The starting design was an antibody Fv modelled against an FHA domain containing protein from Lentisphaera.

Target: MKGIKKHRVAFLDIKRLDEQVQTYKLKEGDTIIGRTKDNSIQLAFPNISRHHSKISFSNETYSIEDLESTNGTYVNGISIAKCVLHPNDVIEIGDTHLFYYEREELIS

Starting design: VH: QVQLKESGPGLVAPSQSLSITCTVSGFSLTSYNVHWVRQPPGKGLEWLGVILTNGRTHYNSALMSRVSISKDNSKSQVFLKMKSLQTDDTAMYYCARLKLGDDDDGGGGDYWGQGTSVTVSS VL: QAVVTQESALTTSPGETVTLTCRSSTGAITERQFVNWVQEKPDHLFTGLIGGTSNRTPGVPARFSGSLIGDKAALTITGAQTEDEAIYFCALRFGQILVFGGGTKLTVL

Structure prediction before any mutation:
């Protein structure tokens, strides 16, 4: 029965220290994370590289890649070059934590 | 001016632990990473590890079970601790600030401490 | 893991241009390795010369320059001087770790 269609969408809850969480909805294009304003997600802090990490979508999954950053990209406390993201993964970039999660949304 | 200075025990008995303090000036440990490197007599340089601005550490995999790096940002001090010393741990030990990224951190270059000698002998 | 290789020894004369090289067992060196060059003089005195491939540390003489040439990193001394007689190490970054070369002994006769 075609009464309800659902698709999986992914989000990042972005939290730095004591700041309020900001929610970013991931798109199927590349999401570049870094210090400068030309990034998709700007983290304007000295310990973050100008273009630090990239989240990409392929084969219905999101992956995160470190873009040769000075201080590294971490997933669940482990330094990574590139890895697939799974629900409840915690990304760390500098002092910023990005909480990866997925939700089902209805397609109109 | 940017300076780094190591201070250590000089002589350590085998199987004991080593503690070396790197005191920095002319820059903040919240803005720059600090590396530890050693040179055994007559040999080349061996990287021991790094402490990042946010306190994360990375170590030489051959030594990571024995090496620990920490810091006190407010005191401008970086600490190297190494356990279970053997005679082949005899070396000059250095801390350094190295330019190893594409970051716009206000320029600068590579700065090395004068080093401290550690001899492991009974 | 990566092995970083340098000439073991080179000889030059005052006024000459000499180039020291640094290569990686993993392949061509690019800007992603952020090459560093350090000079060792007696007694165990290390002076950082070049960081991030080509960025000269303030106060280092302009005759020292860093670059990438082909698959290798290079330290060029333009107009070598007798006080440049030293051991020169390169270092390459791989991920979050650093690997030093074996060092090049430069003799200036």
């Amino acid at each position: 029965m075609k009464g309800i269609k659902k698709h999986r969408v992914a989000f990042l809850d972005i939290k730095r220290l004591d700041e309020q969480v900001q929610t970013y909805k991931l798109k199927e294009g590349d999401t570049i994370i870094g210090r400068t304003k030309d990034n998709s997600i700007q983290l304007a802090f000295p310990n973050i590289s100008r273009h630090h990490s990239k989240i990409s979508f392929s084969n219905e999954t999101y992956s995160i890649e470190d873009l040769e950053s000075t201080n590294g990209t971490y997933v669940n406390g482990i330094s990574i070059a590139k890895c697939v993201l799974h629900p409840n993964d915690v990304i760390e970039i500098g002092d910023t934590h990005l909480f990866y999660y997925e939700r089902e949304e209805l397609i109109s | 001016q940017v300076q780094l200075k190591e201070s250590g025990p000089g002589l350590v008995a085998p199987s004991q632990s080593l503690s070396i303090t790197c005191t920095v000036s002319g820059f903040s440990l919240t803005s720059y990473n600090v590396h530890w490197v050693r040179q055994p007599p007559g040999k080349g340089l061996e990287w021991l590890g790094v402490i990042l601005t946010n306190g994360r550490t990375h170590y030489n995999s051959a030594l990571m079970s024995r090496v620990s790096i920490s810091k006190d940002n407010s005191k401008s001090q970086v600490f190297l601790k190494m356990k279970s010393l053997q005679t082949d741990d005899t070396a000059m030990y250095y801390c350094a600030r190295l330019k190893l990224g594409d970051d716009d951190d206000g320029g600068g270059g590579d700065y090395w401490g004068q080093g401290t000698s550690v001899t492991v002998s009974s | 893991q990566a092995v970083v290789t340098q000439e073991s020894a080179l000889t030059t004369s005052p006024g000459e241009t000499v180039t020291l090289t640094c290569r990686s067992s993993t392949g061509a060196i690019t800007e992603r390795q952020f090459v560093n060059w350090v000079q060792e003089k007696p007694d165990h005195l290390f002076t950082g010369l070049i960081g991030g491939t080509s960025n000269r540390t303030p106060g280092v003489p302009a005759r020292f320059s860093g670059s990438l040439i082909g698959d290798k990193a290079a330290l060029t001394i333009t107009g070598a001087q007798t006080e440049d007689e030293a051991i020169y190490f390169c270092a390459l970054r791989f991920g979050q770790i650093l690997v030093f070369g074996g060092g090049t002994k430069l003799t200036v006769l």

Binder residues carry H: or L: for the heavy or light chain, numbered sequentially along each; target residues have no prefix.

In CDR-H3, H:D102 and H:D103 formed salt bridges with R50 and R35. H:N33 and H:L52 met N71, H:R56 and H:H58 lay against Y74, and the light chain reached E68 and S69. All structures and outcomes here come from computation, not from experiments.

## Step 1: H:D102E/L:R32P/L:R93T/L:Q96R

H:D102 paired with R50, L:R32 rested on E68, L:R93 hydrogen-bonded to the S69 backbone, and L:Q96 grazed the S69–G72 loop. The variant was predicted to bind less avidly than its parent, the best design so far, and was dropped. No reliable pose emerged, though arginine at L:96 may have crowded the loop.

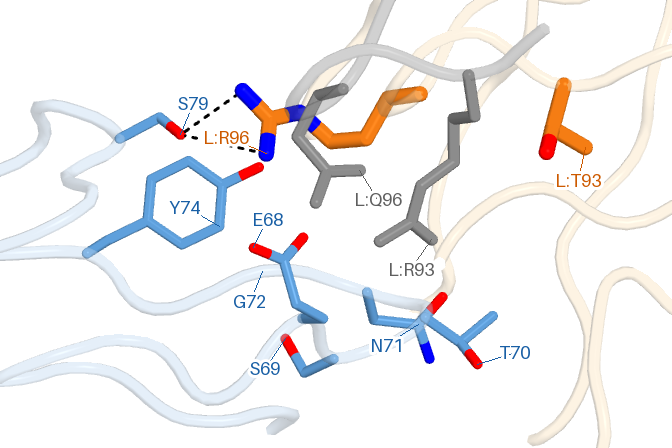
L:Q96R and L:R93T near E68–G72, with old side chains gray, new ones orange and target residues blue. The close-ups each come from a single predicted structure, whose polar contacts are dashed; the text counts only contacts that most of the models share.

## Step 2: H:L52I/H:G101D/L:Q33R/L:G95F

H:L52 lay against N71 and H:G101 brushed T70, while L:Q33 and L:G95 had no lasting contacts. In this variant, the modelled hold on the target was far stronger, and it became the parent.

L:F95 settled against D66, E68 and A81, its backbone hydrogen-bonding to E68. L:R33 formed a salt bridge with E68, which L:R32 no longer touched. H:D101 bonded to T70, H:I52 stayed on N71, and H:D103 added contacts with R35 and R50. Putting three nearly idle positions to work probably explains the gain, though their shares cannot be separated.

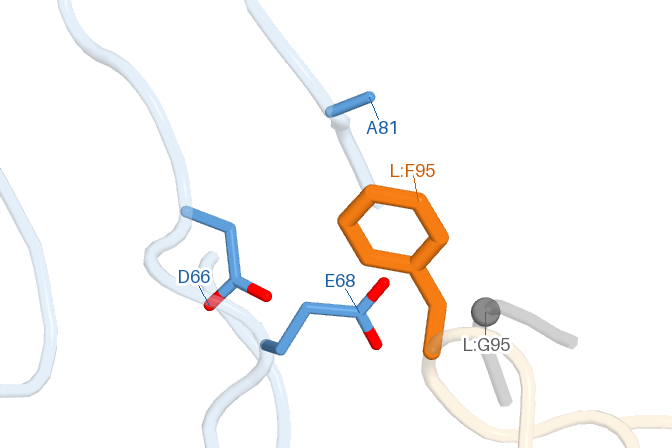
L:G95F beside D66, E68 and A81.

## Step 3: H:R56P/L:R93M/L:F95M

H:R56 touched Y74, G77 and E92, L:R93 bonded to the E68 and S69 backbone, and L:F95 covered D66, E68 and A81. With these changes, predicted affinity fell sharply, so the parent stayed.

The pose shifted. L:M95 kept the ring's partners, but H:P56 retained only Y74 and L:M93 leaned on T70. Neither proline nor methionine offers arginine's hydrogen bonds, a likely cost.

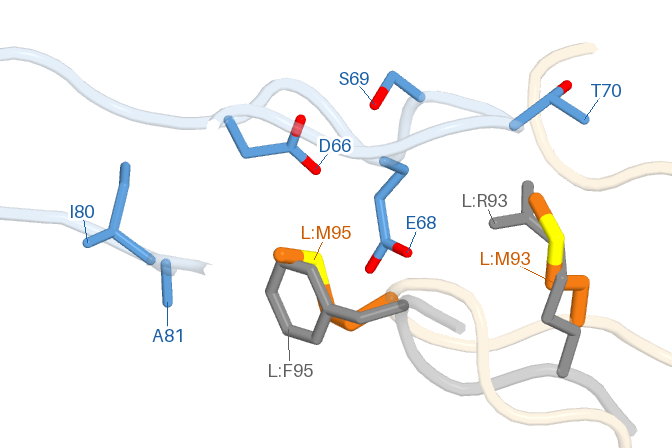
L:F95M and L:R93M near D66, E68, S69, T70 and A81.

## Step 4: H:N33R/H:H58G/H:D103E/H:D105E

H:N33 bonded to N71 and H:H58 to Y74. Both aspartates paired with R35, and H:D103 also with R50. Introduced together, the changes severely impaired predicted binding and were discarded. The pose was uncertain, but glycine has no side chain to offer Y74, and arginine may have been too long beside N71.

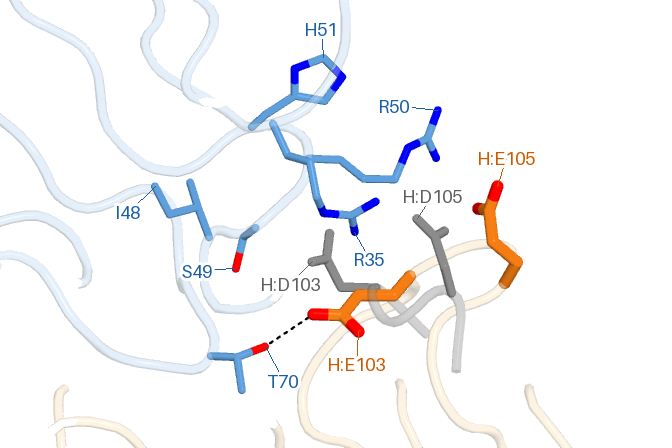
H:D103E and H:D105E near R35, S49 and R50.

## Step 5: H:R56Y/H:D102F/L:R93Y/L:F95W

These changes replaced the charged partners of E92, R50 and the E68–S69 backbone, and enlarged the ring over A81. Built from the parent, the variant was computed to be much the weaker binder and was set aside. It had no dependable pose; trading salt bridges for aromatic bulk plausibly suited this polar surface poorly.

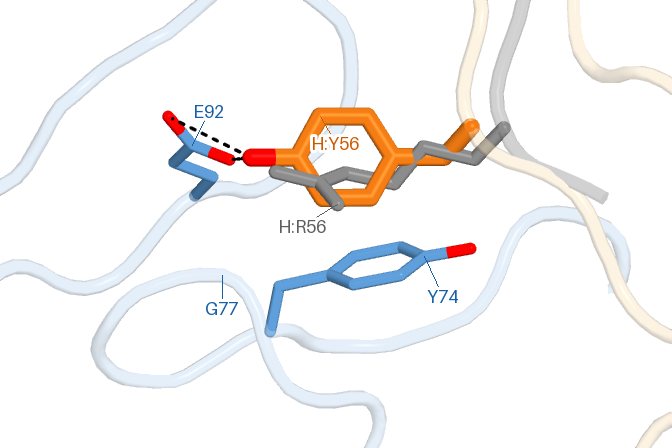
H:R56Y beside Y74, G77 and E92.

## Step 6: H:N33S/H:I52L/H:N54D/L:F95R

H:N33 and H:I52 met N71, H:N54 bonded to E92 and the G94 backbone, and L:F95 covered its patch. The variant was expected to bind far less avidly than the parent, which remained.

H:L52 still met N71, but H:S33 hardly reached it. H:D54 disengaged, perhaps repelled by E92, and L:R95 turned toward S79 and I80. Its new bonds apparently could not offset the losses.

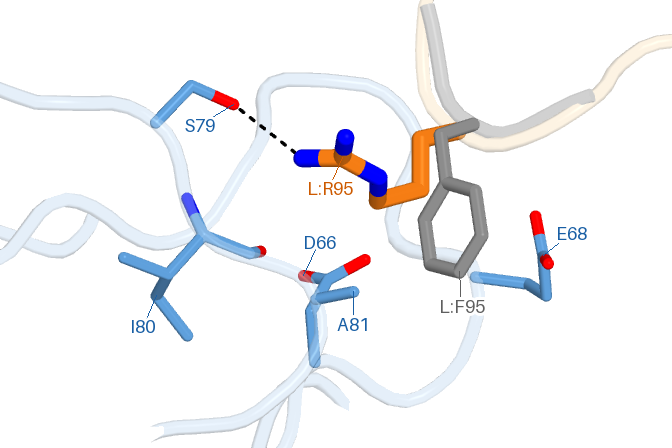
L:F95R among D66, E68, S79, I80 and A81.

## Step 7: H:D102M/H:D103R/L:F95N

The two aspartates held R50 and R35, while L:F95 lay across D66, E68 and A81. In this variant, the predicted hold was weaker, and the parent was kept.

H:M102 and H:R103 made no stable contacts, and L:N95 kept only its backbone bond. H:D104 picked up R35, possibly softening the loss of charge pairing.

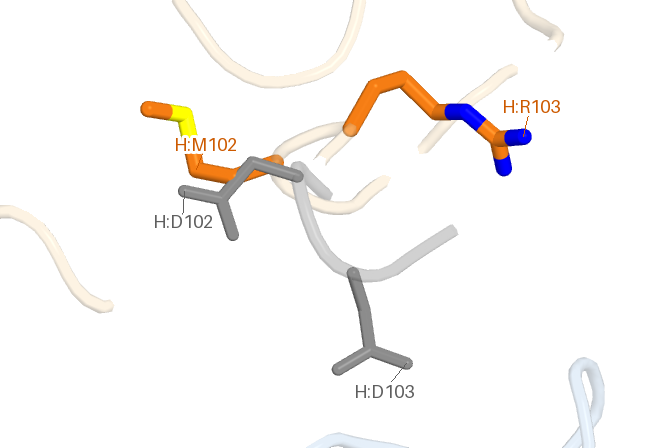
H:D103R and H:D102M, with the old binder laid onto the new pose and no target residue close enough to draw.

## Step 8: H:D104E/H:D105E/L:F94Y

H:D104 had no regular partner, H:D105 paired with R35, and L:F94 skimmed E68. With these changes, computed affinity rose, making this the new parent.

The new residues behaved much like the old ones. Elsewhere, L:Q96 gained a hydrogen bond to D66 and contact with G72, while H:D102 and H:D103 each lost a backbone bond. The contacts do not clearly explain the improvement.

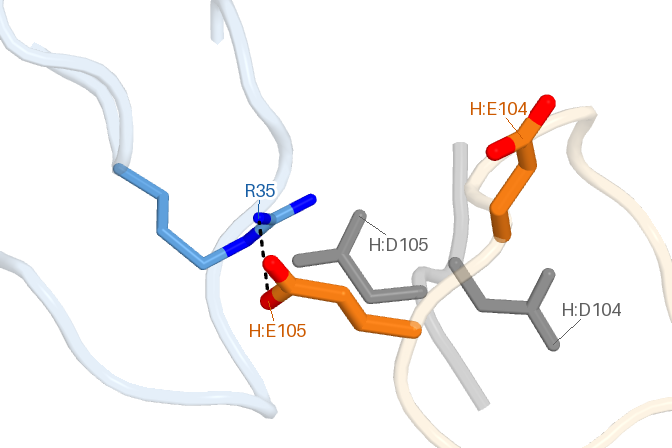
H:D105E and H:D104E with R35.

## Step 9: H:N33G/H:D101E/L:F95D

H:N33 bonded to N71, H:D101 bonded to T70, and L:F95 sat against D66, E68 and A81. In this binder, the changes greatly impaired modelled binding and were not kept. No pose was trustworthy, but an aspartate beside two target acids would probably be repelled, and glycine cannot replace asparagine's side-chain bonding.

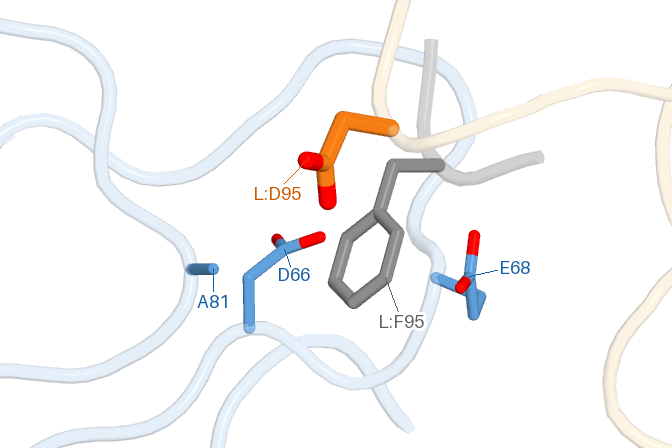
L:F95D with D66, E68 and A81.

## Step 10: H:R56H/H:G106N/H:G107K/L:E31K

Of these four residues, only H:R56 steadily engaged the target, at Y74, G77 and E92. The variant was predicted to be the stronger binder and replaced the parent.

H:H56 still lay against Y74 and G77, with a hydrogen bond to E92 in place of the salt bridge. H:E105 now merely rested on R35, and H:N54 lost its bond to E92. Histidine may fit well here, or the added lysines may have acted indirectly; the contacts leave the cause open.

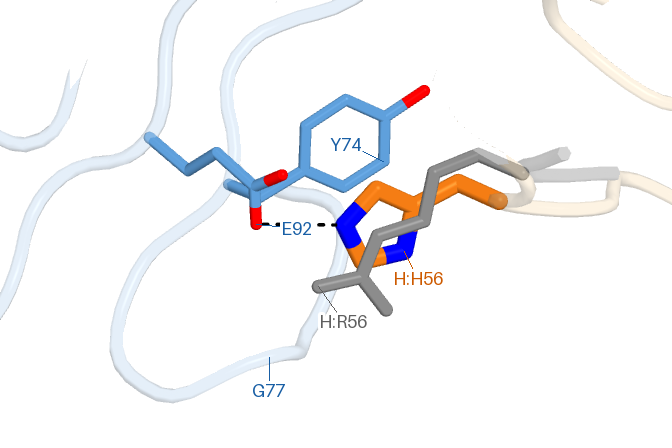
H:R56H beside Y74, G77 and E92.

## Step 11: H:H56R/H:D103G/L:R93K/L:F95N

H:H56 bonded to E92, H:D103 bridged R35 and R50, and L:R93 and L:F95 both engaged E68. The variant was predicted to bind much less avidly than the parent and was dropped.

H:R56 regained its salt bridge and L:K93 formed one with E68. However, H:G103 scarcely reached R50, L:N95 no longer packed against E68, and L:Q96 lost its bond to D66. These losses seemingly outweighed the new charge pairs.

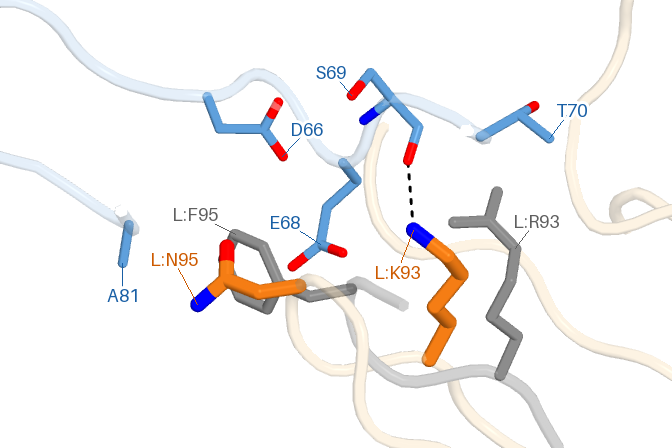
L:F95N and L:R93K near D66, E68, S69 and A81.

## Step 12: H:E105D/L:R33Q/L:Y94F/L:F95G

Four positions returned to their starting residues. H:E105 had touched R35, L:R33 and L:F95 had gripped E68, and L:Y94 had grazed it. The modelled hold became far weaker, so the parent stood.

H:D105 paired with R35, but all three light-chain positions lost contact, and L:R93 and L:Q96 shed hydrogen bonds. Together with step 2, this suggests that L:R33 and L:F95, singly or jointly, anchored the light chain.

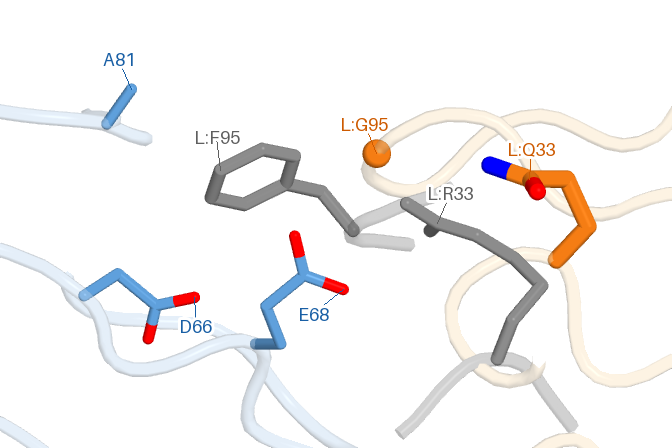
L:F95G and L:R33Q with D66, E68 and A81.

## Step 13: H:N33Y/H:H56I/L:R32A/L:Q96H

H:N33 bonded to N71, H:H56 to E92, and L:Q96 to D66 and the S69 backbone; L:R32 was unengaged. With these changes, predicted affinity dropped steeply, and none was retained. The binder could not be placed reliably, but rings at H:33 and L:96 may have crowded N71.

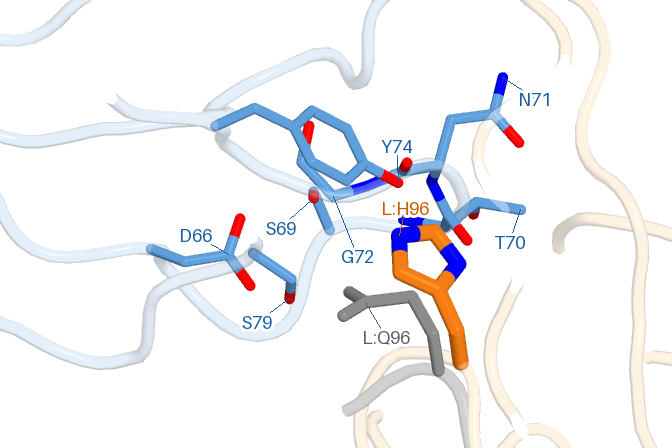
L:Q96H near D66 and S69–G72, with the variant laid onto the parent's pose.

## Step 14: H:I52Y/H:D102Q/H:E105L/L:F95R

H:I52 touched N71, H:D102 and H:E105 met R50 and R35, and L:F95 covered E68 and A81. When introduced, the changes badly impaired computed binding, leaving the parent in place. The pose was unresolved; losing two acids near the arginines and altering two hydrophobic contacts could all have contributed.

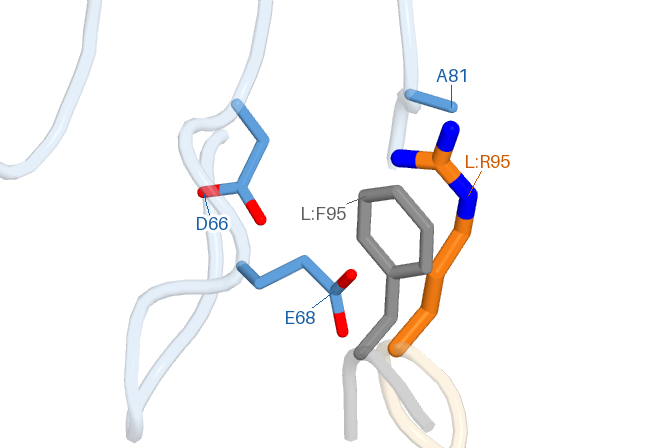
L:F95R near D66, E68 and A81, with the variant laid onto the parent's pose.

## Step 15: H:N33Q/H:T53Q/H:D103K/L:R93Y

H:N33 bonded to N71, H:T53 brushed N47 and N71, H:D103 paired with both arginines, and L:R93 held the E68–S69 backbone. Built from the parent, this variant was predicted to be by far the weaker binder and was discarded. No convincing pose appeared, though lysine facing R35 and R50 would likely be repelled.

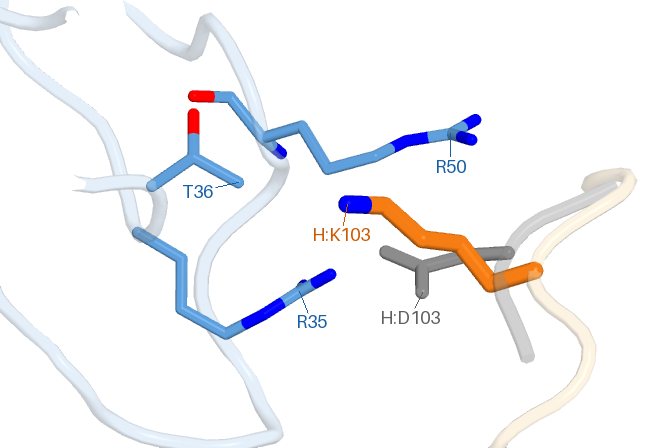
H:D103K near R35, T36 and R50, with the variant laid onto the parent's pose.

## What this target wants

The best design came from step 10 and also carried the changes of steps 2 and 8. It was predicted to bind far better than the start, with a confidently modelled interface.

Final design: VH: QVQLKESGPGLVAPSQSLSITCTVSGFSLTSYNVHWVRQPPGKGLEWLGVIITNGHTHYNSALMSRVSISKDNSKSQVFLKMKSLQTDDTAMYYCARLKLDDDEENKGGDYWGQGTSVTVSS VL: QAVVTQESALTTSPGETVTLTCRSSTGAITKRRFVNWVQEKPDHLFTGLIGGTSNRTPGVPARFSGSLIGDKAALTITGAQTEDEAIYFCALRYFQILVFGGGTKLTVL

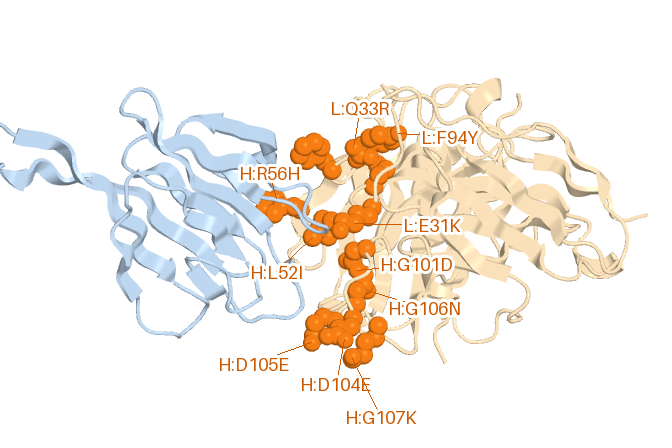
The final complex, with the target pale blue, the binder pale orange and side chains that differ from the start as orange spheres.

Every step combined changes, so preferences at single positions are inferences. The predictions favor acids facing R35 and R50, especially aspartates at H:102 and H:103, with H:D101 bonding to T70. Around E68, they favor arginine at L:33 for charge pairing, phenylalanine at L:95 for packing, and L:R93 and L:Q96 for hydrogen bonds to the loop's backbone. At N71, they favor the compact amide of H:N33 beside an aliphatic H:52. Toward Y74, E92 and G94, they favor H:H58, H:N54 and a residue at H:56 that both packs and donates a hydrogen bond, such as histidine or arginine.

The predictions argue against removing or reversing the charges at H:102 and H:103, replacing L:F95 or L:R93, resizing H:N33, and putting bulky side chains around N71.